# Mutations in a minibinder designed against UPF0122 protein HEPPS_02230

The target is UPF0122 protein HEPPS_02230 from Candidatus Hepatoplasma crinochetorum.

Target sequence: MNIKKINKLSKLTKYFDLYKLLLTEKQQQLFELYYFKDYSLTEIASFHNVSRTSVYDILKTAERNLVDLENKLKLNEINEELIKLIDKIEDKKLRDDFFNLLKKY

Starting binder sequence: FPKGFKKTYRKLYDYYKAIYYGGKYSLEAVEEAFKEFRRFMKENGEKLSEEEREFLENLFEEVYELVYNQ

The predicted pose of the binder on its target:
């Protein structure tokens, strides 16, 4: 069970960094509070003056949206494959050039 | 997860990305993040499962190697 939660945290962290601007502002805000700032659902609900269930539903929609975006766009998959190829380059300057290009996108 | 786990992970992950991709970072800020990680593990390590400890420790070690063994 803990390995599933760890894998989910790792995955959603990567996807959020790639796709956060495609989420609604509310989805972004609640995701950051819960996953990055470590607030509980109850704390977030109190801060936004909404029900705990409402917070949970918005977070689950955000999570689903992030997974759907990666399923369609594959930006995380592509980045991870590009990193593997870049790591095989012996020329340090060329390797750095490719990392700088990847960092822009 | 115990309180502070996700926040600690995010901080280590942010430094991992910044350093791995050759971005700018402050050595002082990264060393402060290492102190915060060690404090978190001292205060909470016994509450963590083996998998949770391994997850954070492996990431910490990767960041540490990137900082000092480039």
């Amino acid at each position: 069970m803990n390995i599933k939660k760890i894998n989910k945290l790792s995955k959603l962290t990567k996807y959020f960094d790639l796709y956060k601007l495609l989420l609604t502002e509310k989805q972004q805000q609640l995701f950051e509070l819960y996953y990055f700032k470590d607030y509980s659902l109850t704390e977030i609900a109190s801060f936004h003056n909404v029900s705990r269930t409402s917070v949970y539903d918005i977070l689950k929609t955000a999570e689903r949206n992030l997974v759907d975006l990666e399923n369609k766009l594959k930006l995380n998959e592509i980045n991870e494959e590009l990193i593997k190829l870049i790591d095989k380059i012996e020329d340090k300057k060329l390797r750095d050039d490719f990392f700088n290009l990847l960092k822009k996108y | 997860f115990p309180k502070g786990f996700k926040k600690t992970y995010r901080k280590l992950y942010d430094y991992y990305k910044a350093i791995y991709y050759g971005g700018k970072y402050s050595l002082e800020a990264v060393e402060e993040a290492f102190k915060e990680f060690r404090r978190f593990m001292k205060e909470n390590g016994e509450k963590l499962s083996e998998e949770e400890r391994e997850f954070l420790e492996n990431l910490f070690e990767e960041v540490y190697e990137l900082v000092y063994n480039q």

All structures and all changes in affinity described here are computed predictions, not measurements.

## Tyr13→Arg + Tyr20→Lys

Replacing these tyrosines in the binder's first helix decreases predicted affinity. Arg13 still packs against target Thr13, adding hydrogen bonds to it and a salt bridge to target Asp17. Lys20 turns the tyrosine's hydrogen bond with target Asp87 into a salt bridge and still touches target Phe99, but loses target Ile83. The new charge pairs may not repay the lost aromatic packing. The starting binder remains the parent sequence, the best design so far and the basis for the next.

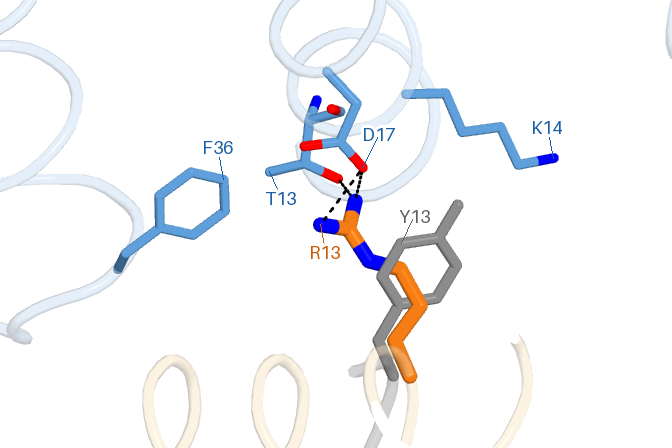
Tyr13→Arg beside target Thr13, Lys14, Asp17 and Phe36, with the old side chain in gray, the new one in orange and target residues in blue. Only one of the repeated predictions is pictured each time, with dashes for its possible hydrogen bonds; a bond that most other predictions lack is treated as absent in the text.

## Gly4→Ala + Lys6→Pro + Tyr9→Phe + Phe55→Asp

Predicted affinity decreases sharply, and no reliable complex is modelled. In the parent sequence, the backbones of binder Gly4 and Lys6 hydrogen-bond to target Asp38, while binder Phe55 packs against target Ile6 and Ser10. Proline has no amide hydrogen to donate, and aspartate brings charge to a largely nonpolar contact. Either could account for the loss.

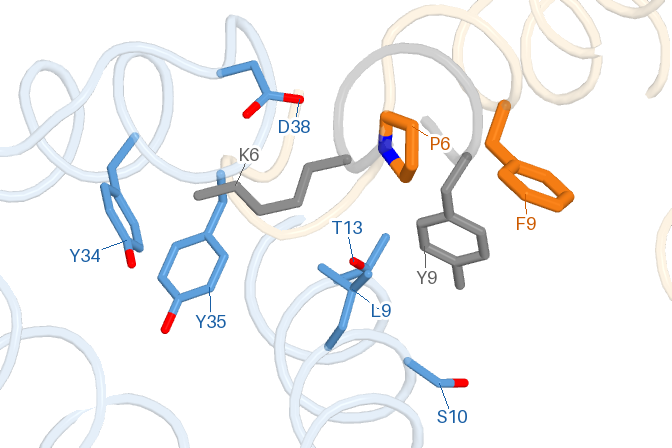
Lys6→Pro and Tyr9→Phe laid onto the parent pose, near target Leu9, Thr13, Tyr35 and Asp38.

## Phe1→Val + Tyr13→Phe + Tyr21→Leu + Gly22→Pro

This design shows a large decrease in predicted affinity, with its binding mode left uncertain. Binder Tyr21 normally lies against target Ile83, Phe99 and Lys103, a surface that leucine may cover less well. Proline at the adjacent loop position could also distort the end of the helix, though no mutation is tested separately.

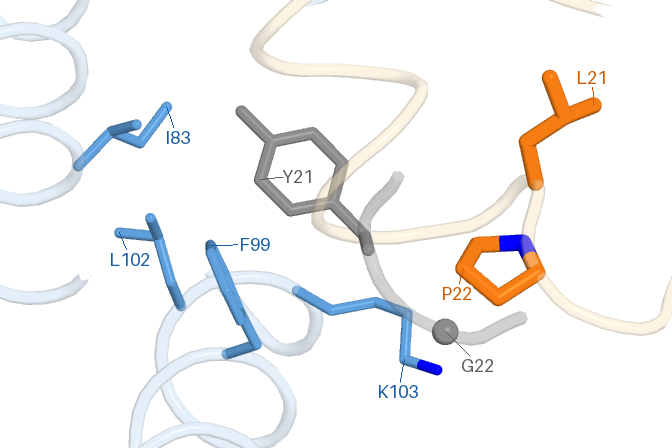
Tyr21→Leu and Gly22→Pro laid onto the parent pose, beside target Ile83, Phe99, Leu102 and Lys103.

## Lys6→Arg + Met41→Ile

Predicted affinity is essentially unchanged. Like the lysine, Arg6 in the first helix contacts target Tyr34, Tyr35 and Asp38. It adds a salt bridge to Asp38 and a hydrogen bond to the backbone of target Tyr39, but leaves target Leu9, and binder Tyr21 loses its backbone hydrogen bond to target Lys103. These changes may offset one another. Binder position 41, in the second helix, makes no stable target contact with either residue. Neither mutation is kept.

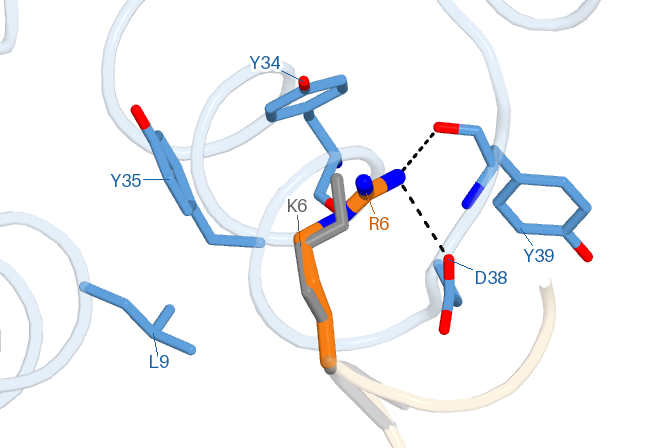
Lys6→Arg among target Leu9, Tyr34, Tyr35, Asp38 and Tyr39.

## Lys3→Leu + Phe5→Leu + Lys6→Arg + Arg10→Lys

Together these mutations greatly decrease predicted affinity and leave no dependable pose. Arg6 was tolerated in the preceding design, which points toward the other changes. Leu3 cannot keep the salt bridge to target Glu43, Leu5 offers target Leu9 a smaller side chain, and Lys10 may not reproduce the arginine's contacts with target Asp17 and Phe36.

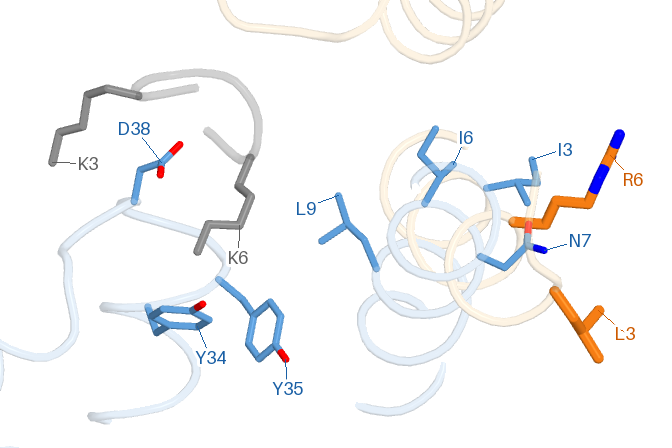
Lys6→Arg and Lys3→Leu laid onto the parent pose, with target Ile6, Leu9, Tyr34, Tyr35 and Asp38.

## Lys3→Ser + Lys7→Asp + Glu51→Lys + Glu52→Asn

A steep decrease in predicted affinity follows, and the binder cannot be placed with confidence. Ser3 removes the charge that pairs with target Glu43, and Asp7 puts a negative charge where the binder backbone meets target Asp38, probably an unfavorable match. In the third helix, Asn52 also shortens a side chain that rests on target Ile6.

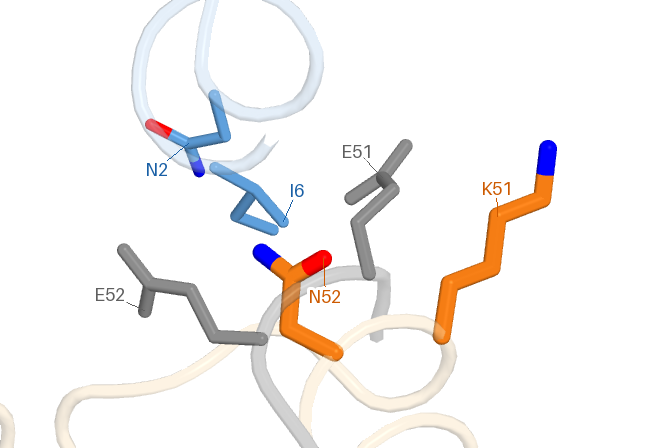
Glu52→Asn and Glu51→Lys laid onto the parent pose, near target Asn2 and Ile6.

## Phe1→Tyr + Lys6→Ala

The pair decreases predicted affinity markedly, with no well-defined complex. Binder Phe1 packs against target Lys5, Ile6 and Leu9, and tyrosine keeps its ring while adding a hydroxyl. Ala6 is the likelier cause, since a methyl group cannot match the lysine's reach across target Leu9, Tyr35 and Asp38.

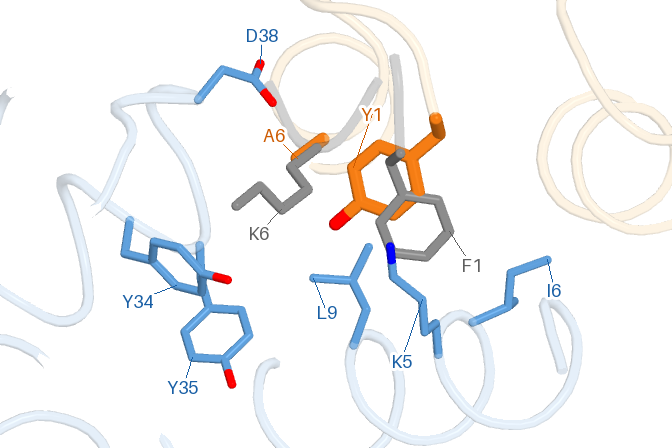
Lys6→Ala and Phe1→Tyr beside target Lys5, Ile6, Leu9, Tyr35 and Asp38.

## Tyr13→Arg + Tyr21→His

Predicted affinity decreases by a wide margin, and the modelled pose is unreliable. Arg13 still allowed a defined complex when paired with Lys20, so suspicion falls on His21. Its smaller, more polar ring may be a poor partner for target Ile83 and Phe99.

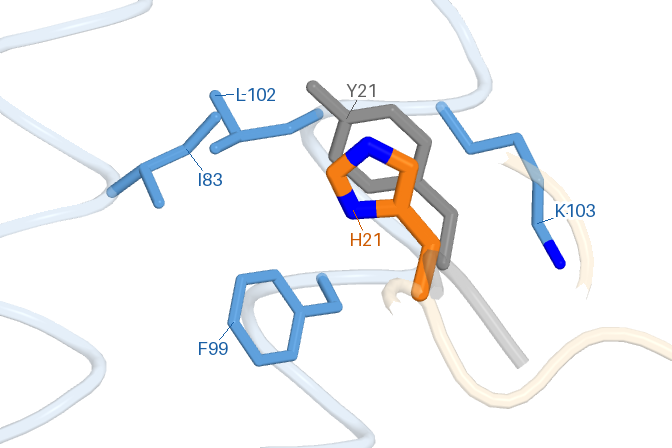
Tyr21→His beside target Ile83, Phe99, Leu102 and Lys103.

## Lys3→Arg + Lys6→Arg + Lys7→Tyr + Tyr20→Phe

Predicted affinity increases with this combination. Arg3 keeps the salt bridge to target Glu43, though not the hydrogen bond to the backbone of target Asp38. Arg6 adds its bonds to target Asp38 and Tyr39, this time retaining target Leu9. Tyr7 preserves the backbone hydrogen bond to Asp38 and now also packs against it.

Phe20 stays on target Ile83 and Phe99 without the hydrogen bond to target Asp87, suggesting that the ring matters more than the hydroxyl. Nearby, binder Tyr21 gains a hydrogen bond to target Asn79. The gain cannot be assigned to one mutation, and all four enter the new parent sequence.

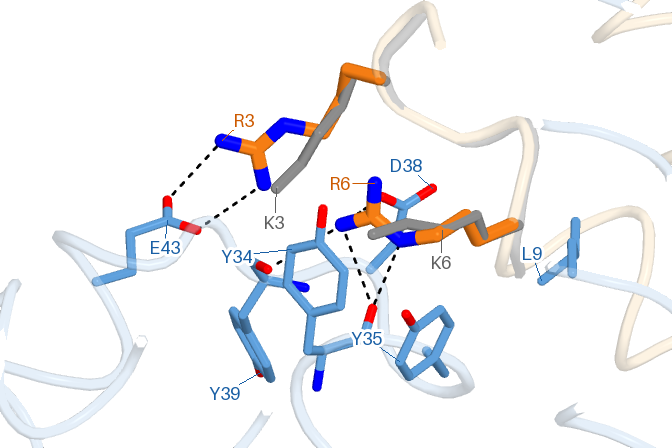
Lys6→Arg and Lys3→Arg near target Tyr34, Tyr35, Asp38, Tyr39 and Glu43.

## Phe1→Pro + Ala29→Glu

These mutations increase predicted affinity. At the binder's N-terminus, Pro1 packs against target Met1 in place of the phenylalanine's contacts with target Lys5 and Ile6. Binder Phe5 and Glu52 also pack against Met1, and Glu52 hydrogen-bonds to its backbone. Binder Tyr7 no longer packs on target Asp38, nor Glu52 on target Asn2.

The smaller proline may make room for the target's N-terminus to settle against the binder. Position 29, in the second helix, has no lasting target contact before or after, but an indirect contribution is possible. Both mutations are carried into the parent sequence.

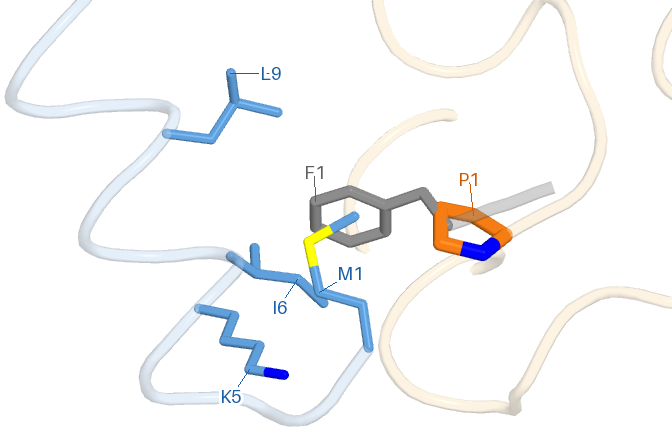
Phe1→Pro beside target Met1, Lys5, Ile6 and Leu9.

## Arg6→Tyr + Arg10→Met + Tyr21→His + Phe55→Leu

The result is a large decrease in predicted affinity, without a credible binding mode. Tyr6 and Met10 remove the positive charges paired with target Asp38 and Asp17. His21 and Leu55 put smaller side chains against target Ile83 and Ile6, respectively. The damage may therefore be spread across the interface.

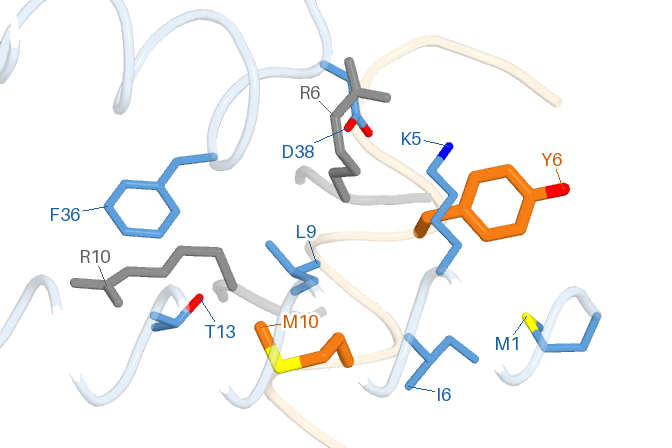
Arg6→Tyr and Arg10→Met near target Leu9, Thr13, Phe36 and Asp38.

## Arg10→Tyr + Glu52→Lys

Predicted affinity decreases strongly, and the binder's position becomes uncertain. Binder Arg10 packs against target Thr13 and Phe36 while forming a salt bridge with target Asp17; tyrosine could supply packing but not charge. Lys52 reverses the charge of a side chain that hydrogen-bonds to the backbone of target Met1, which may disrupt that contact too.

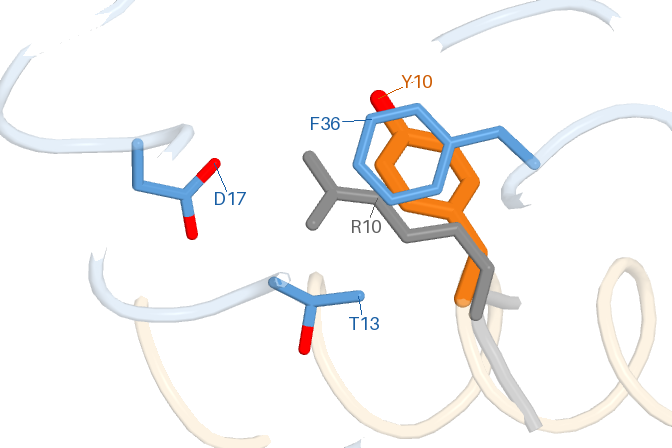
Arg10→Tyr beside target Thr13, Asp17 and Phe36.

## Tyr9→Phe + Tyr13→Trp + Phe20→Asn + Glu51→Ser

Here predicted affinity decreases greatly, although a complex is still modelled. Phe9 retains target Leu9 and Thr13, and Trp13 keeps Thr13 while adding packing on target Lys14 and a hydrogen bond to target Asp17. Position 51 remains peripheral. Asn20, however, loses target Ile83 and only grazes target Phe99, while binder Tyr21 loses its hydrogen bond to target Asn79. As with Lys20, added polar contacts elsewhere appear not to make up for weaker packing on this patch.

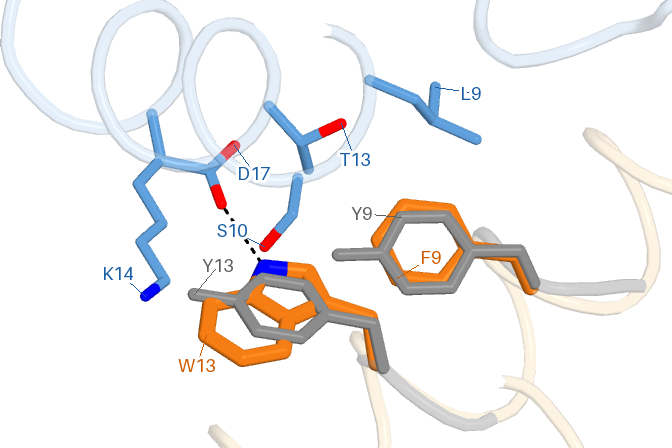
Tyr9→Phe and Tyr13→Trp beside target Leu9, Ser10, Thr13, Lys14 and Asp17.

## Arg3→Leu + Arg10→Ser

Removing both arginines sharply decreases predicted affinity, and no trustworthy pose emerges. Neither replacement can form the salt bridges to target Glu43 and Asp17, and serine is probably too short to pack against target Phe36. Which loss matters more is unresolved.

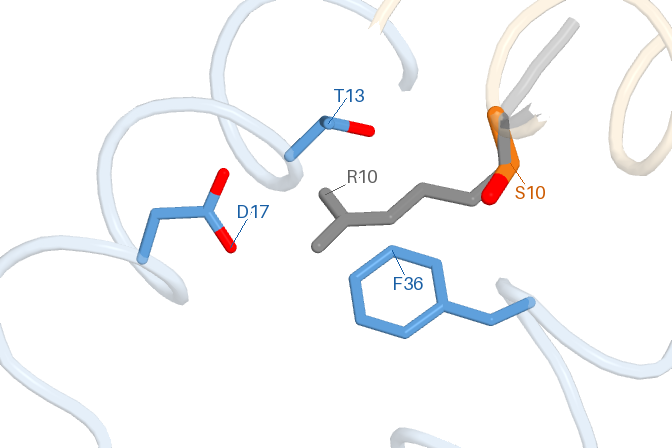
Arg10→Ser laid onto the parent pose, near target Thr13, Asp17 and Phe36.

## Arg3→Lys + Gly4→Arg + Arg6→Asp + Glu51→Ile

The decrease in predicted affinity is large, and the complex is poorly defined. Lys3 paired with target Glu43 in the starting binder, so it is an unlikely cause. Asp6 replaces the salt bridge to target Asp38 with probable repulsion, and Arg4 may crowd the loop whose backbone binds that same aspartate.

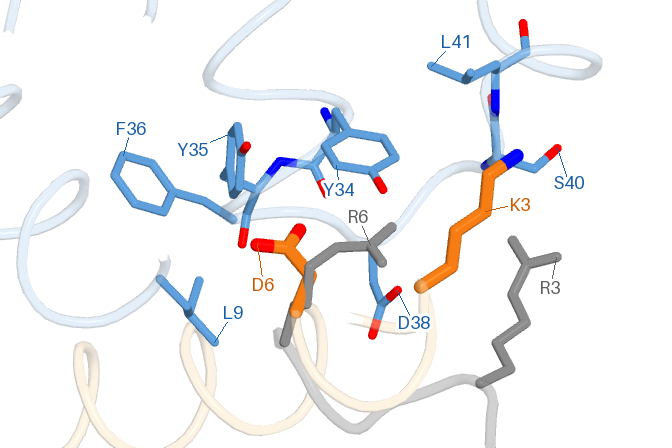
Arg6→Asp and Arg3→Lys laid onto the parent pose, near target Tyr34, Tyr35, Phe36 and Asp38.

## Gly4→Tyr + Tyr13→Phe + Gly22→Ile + Glu51→Asn

This set substantially decreases predicted affinity and yields no convincing pose. Binder Gly22 and Glu51 lie at the margins of the interface, and Phe13 preserves the ring that meets target Thr13. Bulky replacements for the glycines may disfavor the loop shapes, particularly at position 4, next to target Asp38.

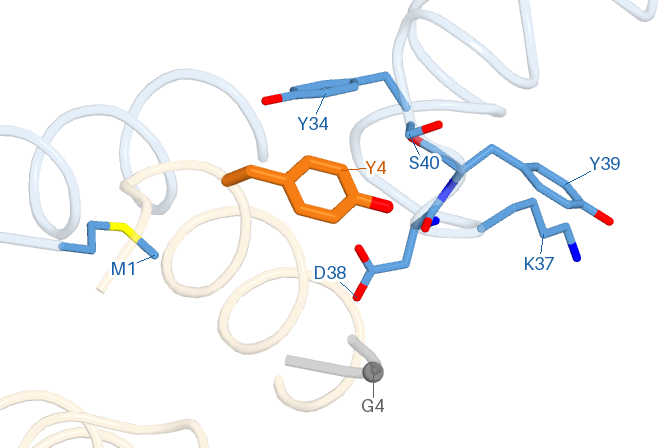
Gly4→Tyr laid onto the parent pose, beside target Tyr34, Lys37, Asp38, Tyr39 and Ser40.

## Gly4→Gln + Tyr13→Trp + Phe20→Trp + Glu52→Met

Predicted affinity shows a major decrease, with no settled binding mode. Gln4 may disturb the backbone approach to target Asp38, Trp20 may be too large for the site on target Ile83 and Phe99, and Met52 lacks the carboxylate that suits a hydrogen bond to target Met1. These possibilities cannot be separated.

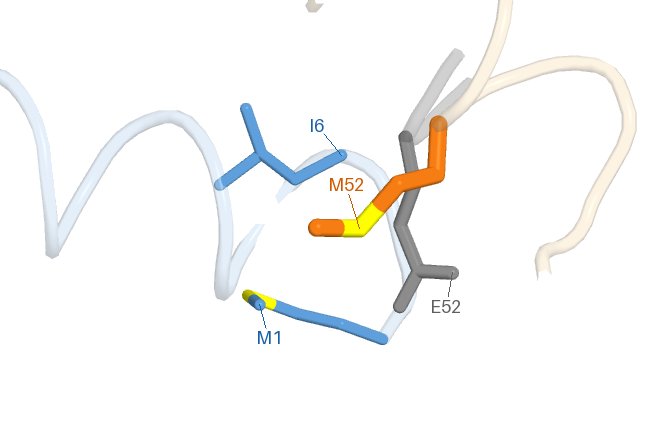
Glu52→Met laid onto the parent pose, near target Met1 and Ile6.

## Arg6→Lys + Tyr9→Leu

Despite the modest chemical changes, predicted affinity decreases steeply and the pose is doubtful. Lys6 supported the starting complex and performed about as well as arginine there. That suggests a need for the aromatic ring at binder position 9, against target Leu9 and Thr13, although Arg6 may matter more in the present parent sequence.

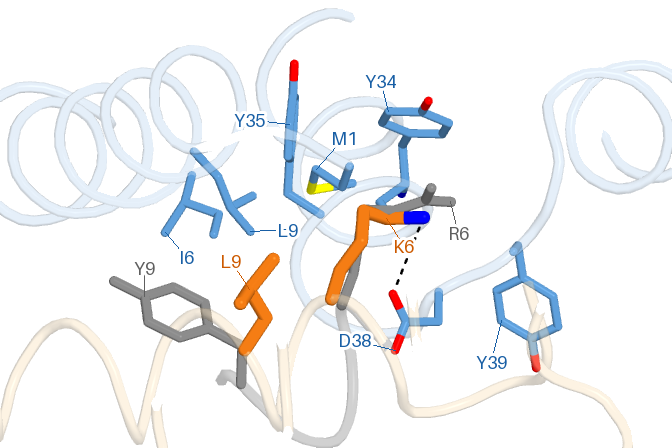
Arg6→Lys and Tyr9→Leu near target Leu9, Tyr34, Tyr35, Asp38 and Tyr39.

## Arg6→Pro + Phe20→Met + Ser49→Phe + Glu51→Asp

This design has greatly decreased predicted affinity and cannot be reliably positioned on the target. Pro6 removes both the backbone donor and the charged side chain that engage target Asp38, a plausible cause. Met20 also gives up the ring on target Ile83 and Phe99, while Phe49 adds bulk near target Met1.

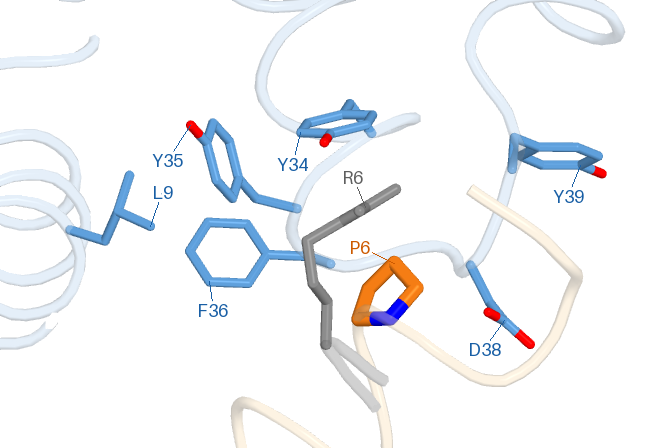
Arg6→Pro laid onto the parent pose, among target Leu9, Tyr34, Tyr35, Phe36, Asp38 and Tyr39.

## Final design and what the predictions favor

The best design carries Phe1→Pro + Lys3→Arg + Lys6→Arg + Lys7→Tyr + Tyr20→Phe + Ala29→Glu. Its interface is modelled with confidence, and its predicted affinity is far higher than that of the starting binder.

Final binder sequence: PPRGFRYTYRKLYDYYKAIFYGGKYSLEEVEEAFKEFRRFMKENGEKLSEEEREFLENLFEEVYELVYNQ

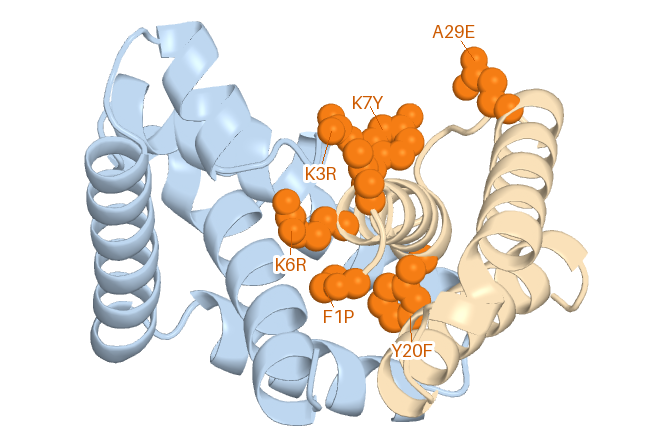
The whole final complex, with the target in pale blue, the binder in pale orange and side chains that differ from the start as orange spheres.

The predictions favor a binder that presents the backbone of positions 4 to 7 to target Asp38, with glycine at position 4 and a long, positive side chain at position 6. Basic residues at binder positions 3, 10 and 17 complement target Glu43 and Asp17, with arginine retained at 10, where it also packs against target Phe36.

Aromatic side chains supply much of the remaining interface. Binder Phe5, Tyr9 and Tyr13 cover target Leu9 and Thr13, Phe55 meets target Ile6 and Ser10, and Phe20 and Tyr21 occupy the patch formed by target Ile83, Phe99, Leu102 and Lys103. Binder Pro1, Phe5 and Glu52 together accommodate target Met1.

Because the mutations come in groups, individual preferences remain inferences. The predictions weigh against replacing binder Gly4, placing proline, alanine or aspartate at position 6, removing the charges that face the target's acidic residues, and trading the rings at positions 20 and 21 for smaller or more polar side chains.